# Designing a minibinder against a mycobacterial-order single-stranded DNA-binding protein

The target was the single-stranded DNA-binding protein from Mycobacteriales.

Target sequence: MYEANTAVVGRVVTHPTRRQLPNGEQVISFRLASTARRYDQNSGEWADAGTLYLTVSCWRKLVDGVEASLQRGDPVIAYGQLRSNEYTSRAGVERVDLEMRALALGPDLGRCHAPVQRKHFGEPPRPEPVQHPPTDDDRAGDPAIEHR

Starting binder sequence: HLSVDIEELVDNPQKFSEDQIYDVIDIVFHEPEKVLPYFSEELLERLKEAGEKNKSEPLFILYHTALIQYDKYMQ

The predicted pose of the binder on its target:
Amino acid sequence: MYEANTAVVGRVVTHPTRRQLPNGEQVISFRLASTARRYDQNSGEWADAGTLYLTVSCWRKLVDGVEASLQRGDPVIAYGQLRSNEYTSRAGVERVDLEMRALALGPDLGRCHAPVQRKHFGEPPRPEPVQHPPTDDDRAGDPAIEHR
Amino acid sequence: HLSVDIEELVDNPQKFSEDQIYDVIDIVFHEPEKVLPYFSEELLERLKEAGEKNKSEPLFILYHTALIQYDKYMQ
């Protein structure tokens, strides 16, 4: 079988969730949505050219990094082995299920800020956006409230 | 045990926030056994139509996620 290794840029649309398989291996998986934009020469504007939906599966050393670093809504680039699982539904309709076994994942830095926390032996990684910034509601009362 | 009524979501999607729809997507993807009894081929088709009618990206994501899980579990 030929491997189709590619990059897909999109958004995490489910919370990455760790799962233990019957053989004891751990995987973290999520759905990724990627909307293509195409320049329409007739209108002179960019338009949606379709959306790619896939399941991204992350194994081994990616599991801890994804769990610590990514959440629903995050803009990402996912690189890995892409598979198209074709099947026929019970109603006789042909379906396609896209899956990726990820080799690498990262934030799409054109759409977010993502300071890197490098891995060190004995130091757990900590995702910055999950546990630290106050909500915008908290900060909306910021300098004026803090002086009070 | 769902916080969102799937039939109501499909029939009146404007009553729901995007976050509520994404919460349903999460359950469909990670815990399909909790939601599959509420799905049928008819409901899936109505969900597809609701996504098209409302031009709703969250509804399209829900439809495609639910379709895969339904086909996988209903064989």

All structures and effects on binding described here were computed, not measured.

## Helices 2 and 5 against the target

Round 1 changed binder aspartate 26 to serine. In helix 2, Asp26 had packed against target Thr14 and His15, hydrogen-bonded to the His15 backbone and side chain, and formed a salt bridge with Arg72. The substitution was predicted to be damaging and was dropped. Serine kept only the Thr14 contact and the backbone bond, while binder Tyr22 and Asp23 also lost their polar links to Arg72. The carboxylate probably helped to organize this patch.

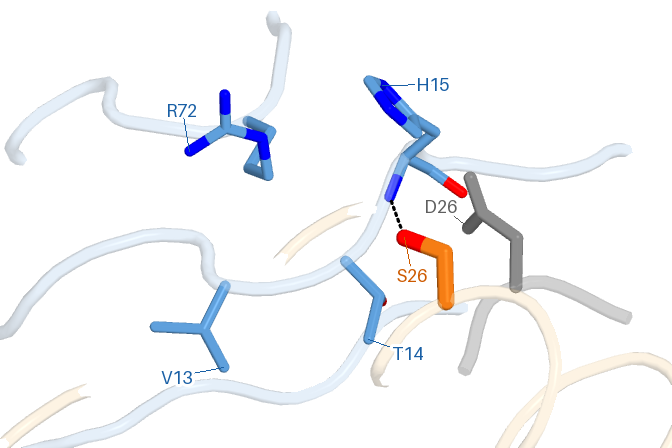
Aspartate 26 to serine near target Thr14, His15 and Arg72, with the old side chain gray, the new one orange and target residues blue. Each close-up shows one of several predicted models, with close polar atoms joined by dashes; the text goes by what most predictions agree on, which may be fewer bonds.

Round 2 combined aspartate 26 to valine with two helix 5 substitutions, isoleucine 61 to tryptophan and histidine 64 to leucine. Ile61 had rested on target Val13 and Tyr53, and His64 on Tyr53. The set was predicted to be severely damaging and was discarded. No reliable binding arrangement emerged. Lost polar bonds at position 26 or crowding by tryptophan were plausible causes, but could not be separated.

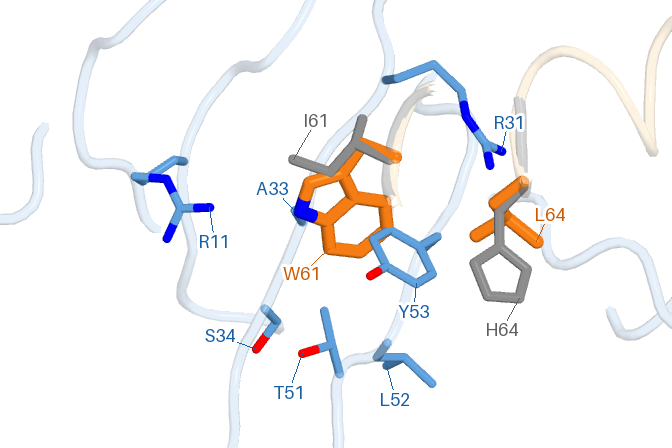
Isoleucine 61 to tryptophan and histidine 64 to leucine, overlaid on the earlier pose near target Arg31, Ala33 and Tyr53.

Round 3 changed aspartate 26 to threonine, histidine 30 to asparagine and isoleucine 61 to serine. His30, in helix 2, had bonded to target Thr17 and the His15 backbone. Together these were predicted to be damaging, so the starting sequence remained the working design. Asn30 held Thr17 and added a backbone hydrogen bond with Arg19, but Thr26 lacked the salt bridge and Ser61 no longer reached Tyr53. Those losses may have outweighed the gains.

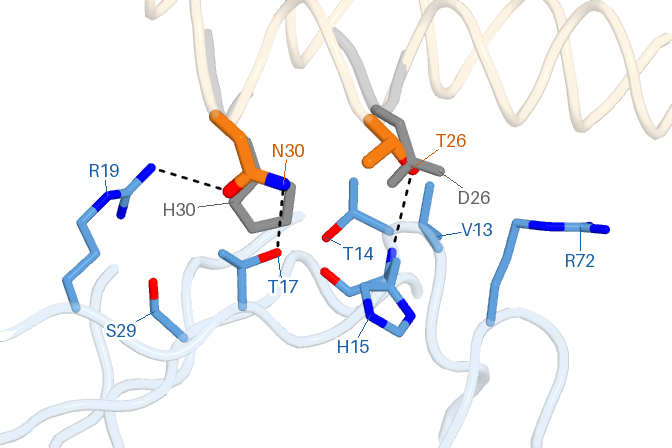
Histidine 30 to asparagine and aspartate 26 to threonine, with target His15, Thr17, Arg19 and Arg72.

Round 4 introduced tyrosine 22 to valine, phenylalanine 29 to tryptophan and leucine 67 to glutamate. In helix 2, Tyr22 had touched target Val13 and Arg72, and Phe29 had nestled among Thr14, Ser29, Phe30, Arg31 and Thr55. In helix 5, Leu67 had leaned on Arg95. The prediction was strongly damaging, and none was kept. The complex could not be modelled with confidence. Tryptophan may have overfilled the Phe29 site, although either companion could have contributed.

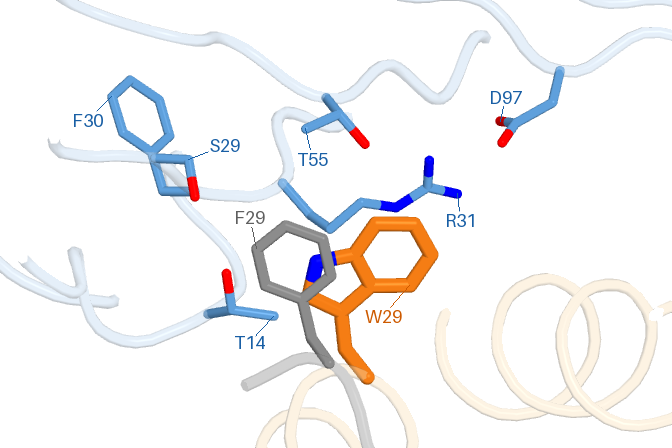
Phenylalanine 29 to tryptophan among target Thr14, Ser29, Phe30, Arg31 and Thr55.

## Around target Thr17, Tyr53 and Arg72

Round 5 changed glutamate 18 to lysine, histidine 30 to asparagine and histidine 64 to asparagine. Glu18, in helix 2, had no stable partner, while His30 lay against target Thr17 and His64 against Tyr53. This combination was predicted to be advantageous and became the working design. Asn30 preserved the histidine's contacts and added a backbone bond with Arg19. Asn64 stayed on Tyr53 and hydrogen-bonded to Arg31, and Lys18 made no lasting contact. Compact amides seemed to suit these polar strands, though no substitution could be credited alone.

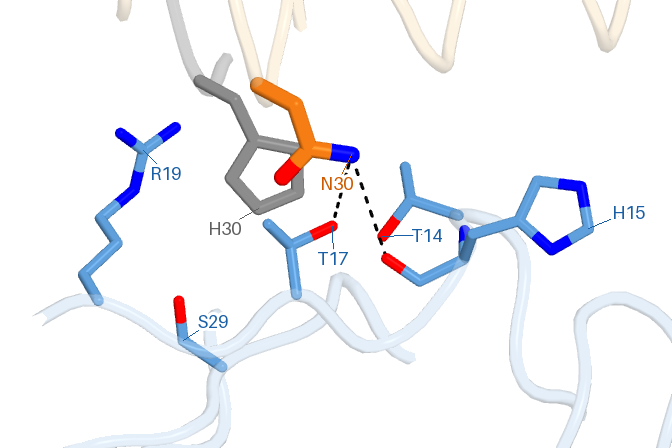
Histidine 30 to asparagine beside target His15, Thr17 and Arg19.

In round 6, the substitutions were aspartate 23 to serine, glutamate 41 to methionine and isoleucine 61 to leucine. Asp23, in helix 2, had formed a salt bridge with target Arg72. Glu41, in helix 4, had grazed Ala91, and Ile61 had covered Val13 and Tyr53. Predicted to be damaging, the trio was set aside. Leu61 retained both partners and Met41 brushed Arg95, but Ser23 hardly reached Arg72, making the lost charge pair the likeliest cost.

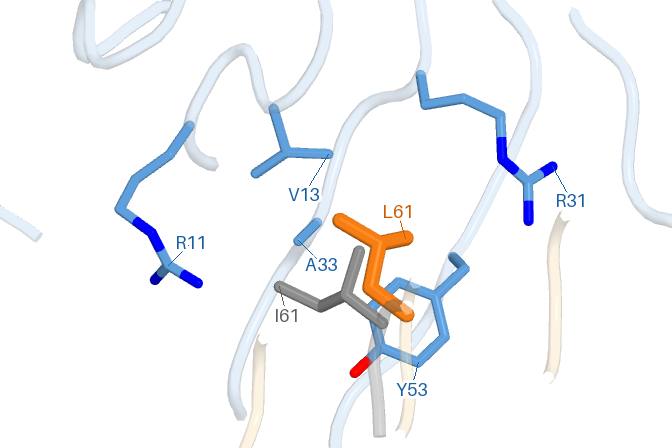
Isoleucine 61 to leucine near target Val13, Ala33 and Tyr53.

Round 7 paired aspartate 26 to lysine with threonine 65 to aspartate. Asp26 still engaged target Thr14, His15 and Arg72, whereas Thr65, in helix 5, only skimmed Arg31. The pair was predicted to be highly damaging and was rejected. No dependable pose was found. Lysine would have replaced attraction to Arg72 with repulsion, a reasonable explanation that left the role of Asp65 unresolved.

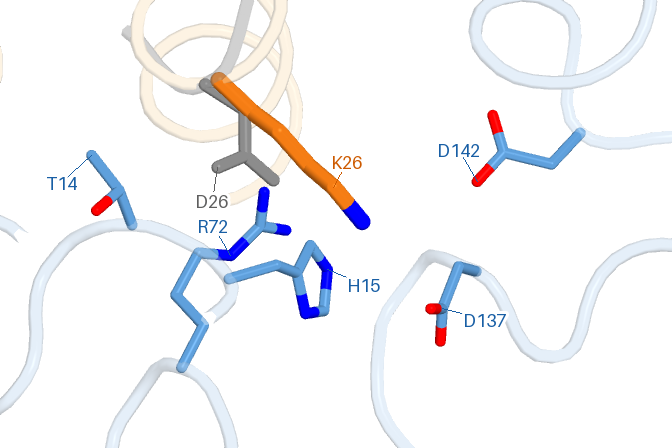
Aspartate 26 to lysine, overlaid on the earlier pose near target Thr14, His15 and Arg72.

Round 8 changed only asparagine 30 to lysine, at the residue bonded to target His15, Thr17 and Arg19. This was predicted to be damaging, and asparagine stayed. Lys30 touched Thr17 but made none of those hydrogen bonds, the binder shifted, and its Tyr22 left target Val13. A long, flexible cation apparently could not supply the short-range bonding that both histidine and asparagine had offered.

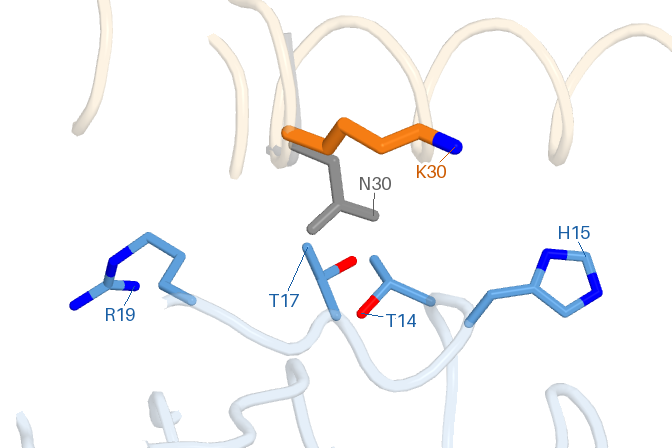
Asparagine 30 to lysine with target His15, Thr17 and Arg19.

## In and around helix 2

Round 9 took glutamate 31 to alanine in the loop after helix 2, where the glutamate had made glancing contact with target Arg19. The substitution was predicted to be tolerated, with essentially no change, and was not adopted. Ala31 had no persistent partner, suggesting that the nearby opposite charges had contributed little.

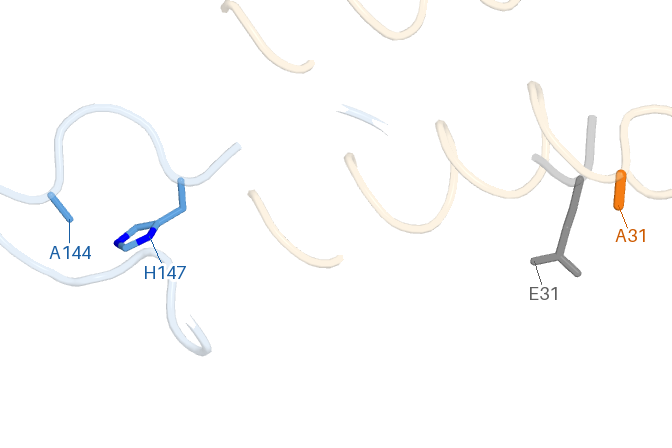
Glutamate 31 to alanine, shown with target Ala144 and His147.

Round 10 tested tyrosine 22 to valine alone. Tyr22 had packed against target Val13 and Arg72 and made a backbone hydrogen bond with the latter. The result was predicted to be damaging, so tyrosine was retained. Valine still touched Arg72 but lost both the bond and Val13, probably because it was too short to span the two residues.

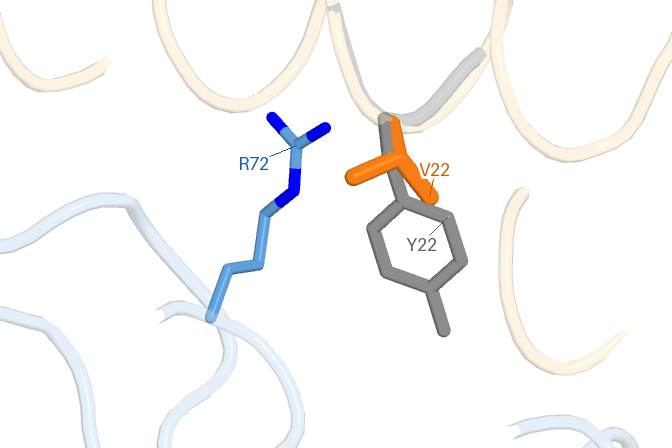
Tyrosine 22 to valine beside target Arg72, with the old binder overlaid on the new pose.

Round 11 changed lysine 34 to isoleucine in helix 3, at a position without a regular target contact. Predicted binding was about the same, so the substitution was tolerated but not carried forward. Isoleucine found no partner either, and presumably had nothing to bury its greasy surface against.

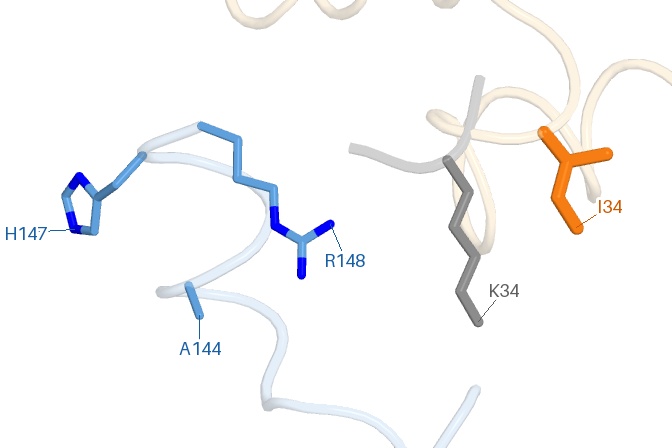
Lysine 34 to isoleucine, shown with target Ala144, His147 and Arg148.

## Near target Arg95, His15 and Tyr53

Round 12 joined isoleucine 25 to threonine with leucine 67 to alanine. Ile25, in helix 2, had lightly touched target Val13 and Thr14, and Leu67 had packed against Arg95. The pair was predicted to be advantageous and entered the working design. Thr25 remained marginal, while Ala67 still met Arg95. Binder Tyr63 gained a hydrogen bond to that arginine, and binder Glu41 settled against target Ala91. The smaller residue at 67 may have allowed a closer approach, but its effect was not isolated.

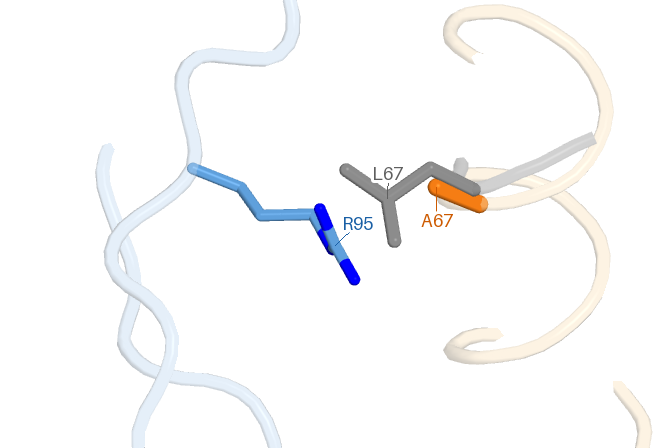
Leucine 67 to alanine beside target Arg95.

Round 13 returned to aspartate 26 to serine. Asp26 now packed against target Thr14, His15 and Arg72, with its salt bridge and His15 backbone bond but without the bond to the His15 side chain. This time the substitution was predicted to be tolerated, making no appreciable difference, and Asp26 stayed. Serine lost Arg72 but kept the other contacts. Elsewhere, binder Glu57 bonded to target Thr35 and binder Gln75 met target Arg90. These gains, or a smaller role for the aspartate, might explain the contrast with round 1.

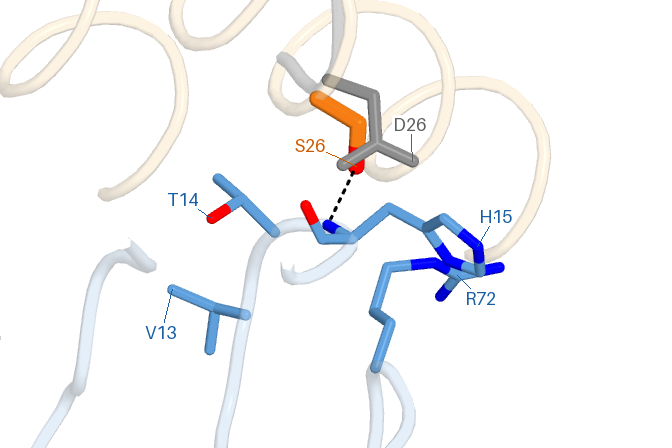
Aspartate 26 to serine with target Val13, Thr14, His15 and Arg72.

Round 14 changed phenylalanine 60 to lysine in helix 5, where the ring had only grazed target Tyr53. The prediction was advantageous, and Lys60 joined the working design. Lysine was just as peripheral, and the only new contact was between binder Gln75 and target Arg90. That contact had also appeared in round 13 without a net gain, so the contacts did not explain the improvement.

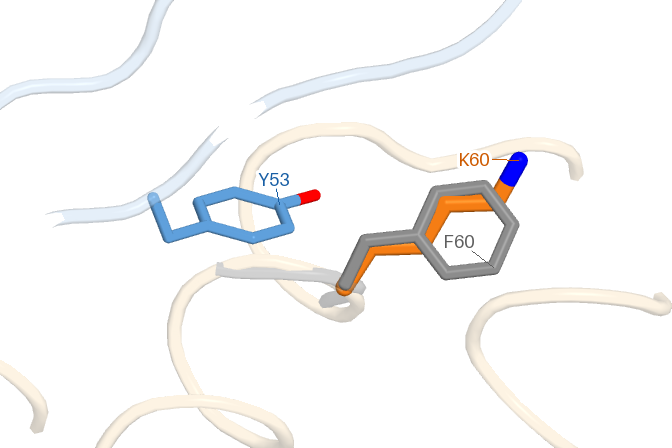
Phenylalanine 60 to lysine near target Tyr53.

## Helix 5 and the target's Tyr87 to Glu99 segment

Round 15 comprised aspartate 23 to alanine, lysine 72 to arginine and glutamine 75 to phenylalanine. Asp23 had paired with target Arg72, binder Lys72 in helix 5 with target Asp97 and Glu99, and the terminal Gln75 had rested on Arg90. The set was predicted to be damaging and was dropped. The new arginine preserved the salt bridges, and Phe75 touched Ser89 and Arg90. Ala23, however, scarcely reached target Arg72, and Tyr22 lost Val13. As in round 6, removing the charge at 23 was the leading suspect.

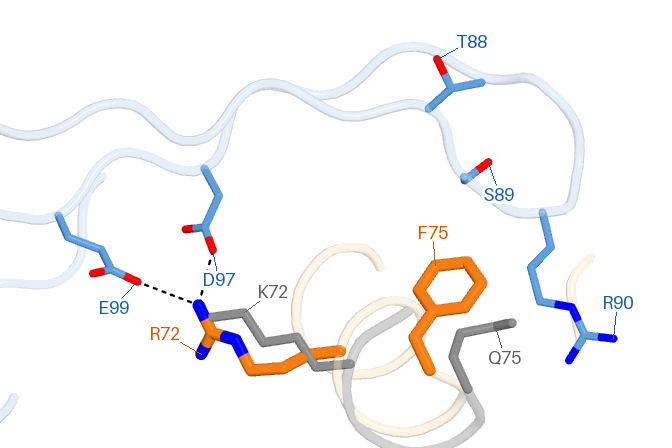
Glutamine 75 to phenylalanine and lysine 72 to arginine, with target Ser89, Arg90, Asp97 and Glu99.

Round 16 changed alanine 67 to serine, at the methyl group lying against target Arg95. It was predicted to be damaging, and alanine remained. Ser67 only brushed Tyr87 and Arg95, binder Lys72 lost its bridge to Glu99, and Tyr22 lost Val13. A nonpolar group probably sat better than a hydroxyl against the arginine's hydrocarbon stem.

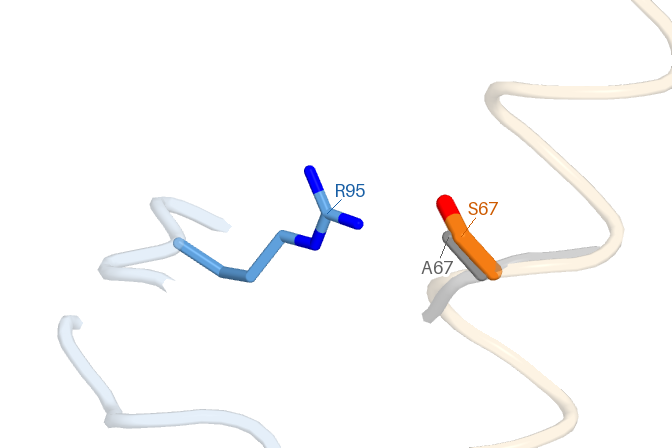
Alanine 67 to serine beside target Arg95.

Round 17 combined aspartate 26 to serine, alanine 67 to glutamate and glutamine 75 to methionine. The old residues had contacted the target's His15 and Arg72 patch, Arg95 and Arg90, respectively. Together the substitutions were predicted to be damaging and were not kept. Ser26 again lost Arg72, and Met75 stayed on Arg90. Glu67 formed a salt bridge with Arg95, but the hydrogen bonds from binder Tyr63 to Arg95 and from binder Asp71 to Tyr87 vanished. The new charge pair may have displaced more useful interactions, though it was not tested alone.

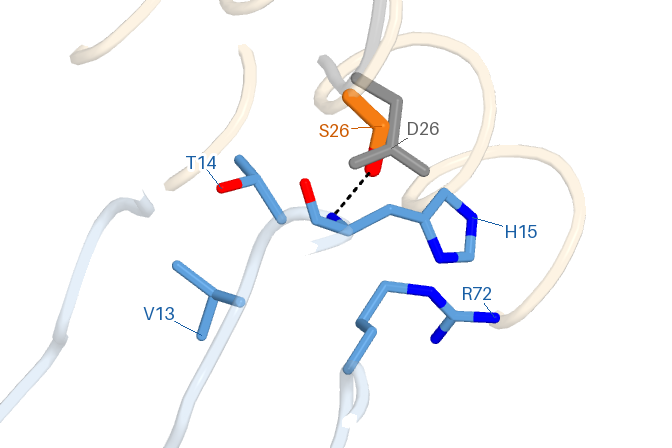
Aspartate 26 to serine near target Thr14, His15 and Arg72.

Round 18 changed isoleucine 68 to glutamate in helix 5, where Ile68 had packed against target Asp97. The substitution was predicted to be severely damaging and was rejected. Glu68 gained a salt bridge with Arg31 but lay close to the like charges of Asp97 and Glu99, and binder Tyr63 and Ala67 both lost Arg95. Repulsion most likely overwhelmed the new attraction.

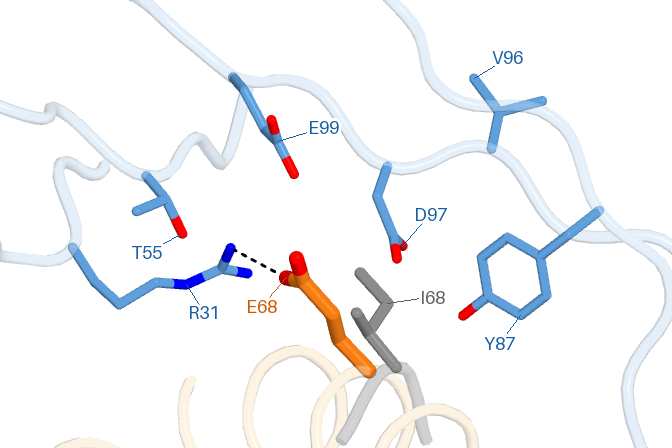
Isoleucine 68 to glutamate among target Arg31, Asp97 and Glu99.

## The interface as a whole

The best design was that of round 14, carrying Lys18, Thr25, Asn30, Lys60, Asn64 and Ala67. It had a confidently modelled interface and was predicted to bind far better than the starting design.

Final binder sequence: HLSVDIEELVDNPQKFSKDQIYDVTDIVFNEPEKVLPYFSEELLERLKEAGEKNKSEPLKILYNTAAIQYDKYMQ

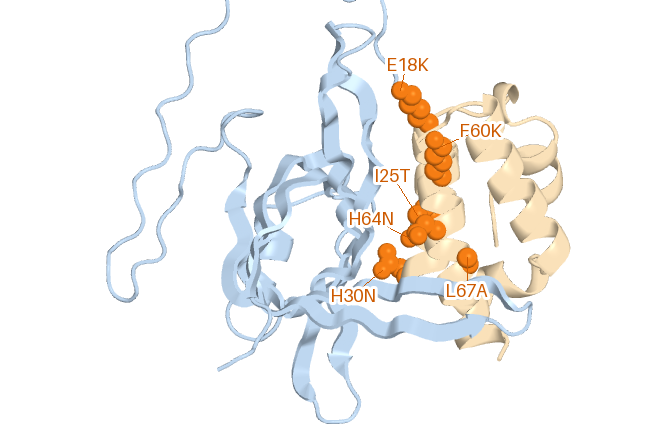
The whole final complex, with the target pale blue, the binder pale orange and the side chains that differ from the start as orange spheres.

On binder helix 2, the predictions favored a large ring at 22 spanning target Val13 and Arg72, aspartates at 23 and 26 facing Arg72, and a compact hydrogen-bonding residue at 30 beside His15 and Thr17. Serine could replace Asp26 in one background only. Phe29 remained against the strands around target Phe30, although it was never varied alone.

On helix 5, the favored design had hydrophobic Ile61 against target Val13, Ala33 and Tyr53, polar Asn64 and Thr65 bonding to Arg31, small nonpolar Ala67 against Arg95, and uncharged Ile68 over Asp97. Binder Tyr63 and Asp71 held Arg95, Asp71 also held Tyr87, and binder Lys72 paired with Asp97 and Glu99. Lysine was preferred to phenylalanine at the peripheral position 60, while positions 31 and 34 appeared permissive.

The predictions argued against valine at 22, lysine at 30, serine at 67 and especially glutamate at 68. Less certainly, because they came only in combinations, they also disfavored an uncharged residue at 23, lysine at 26, glutamate at 67 and tryptophan at 29 or 61. A new salt bridge was not enough when it came with like-charged neighbors or the loss of existing contacts.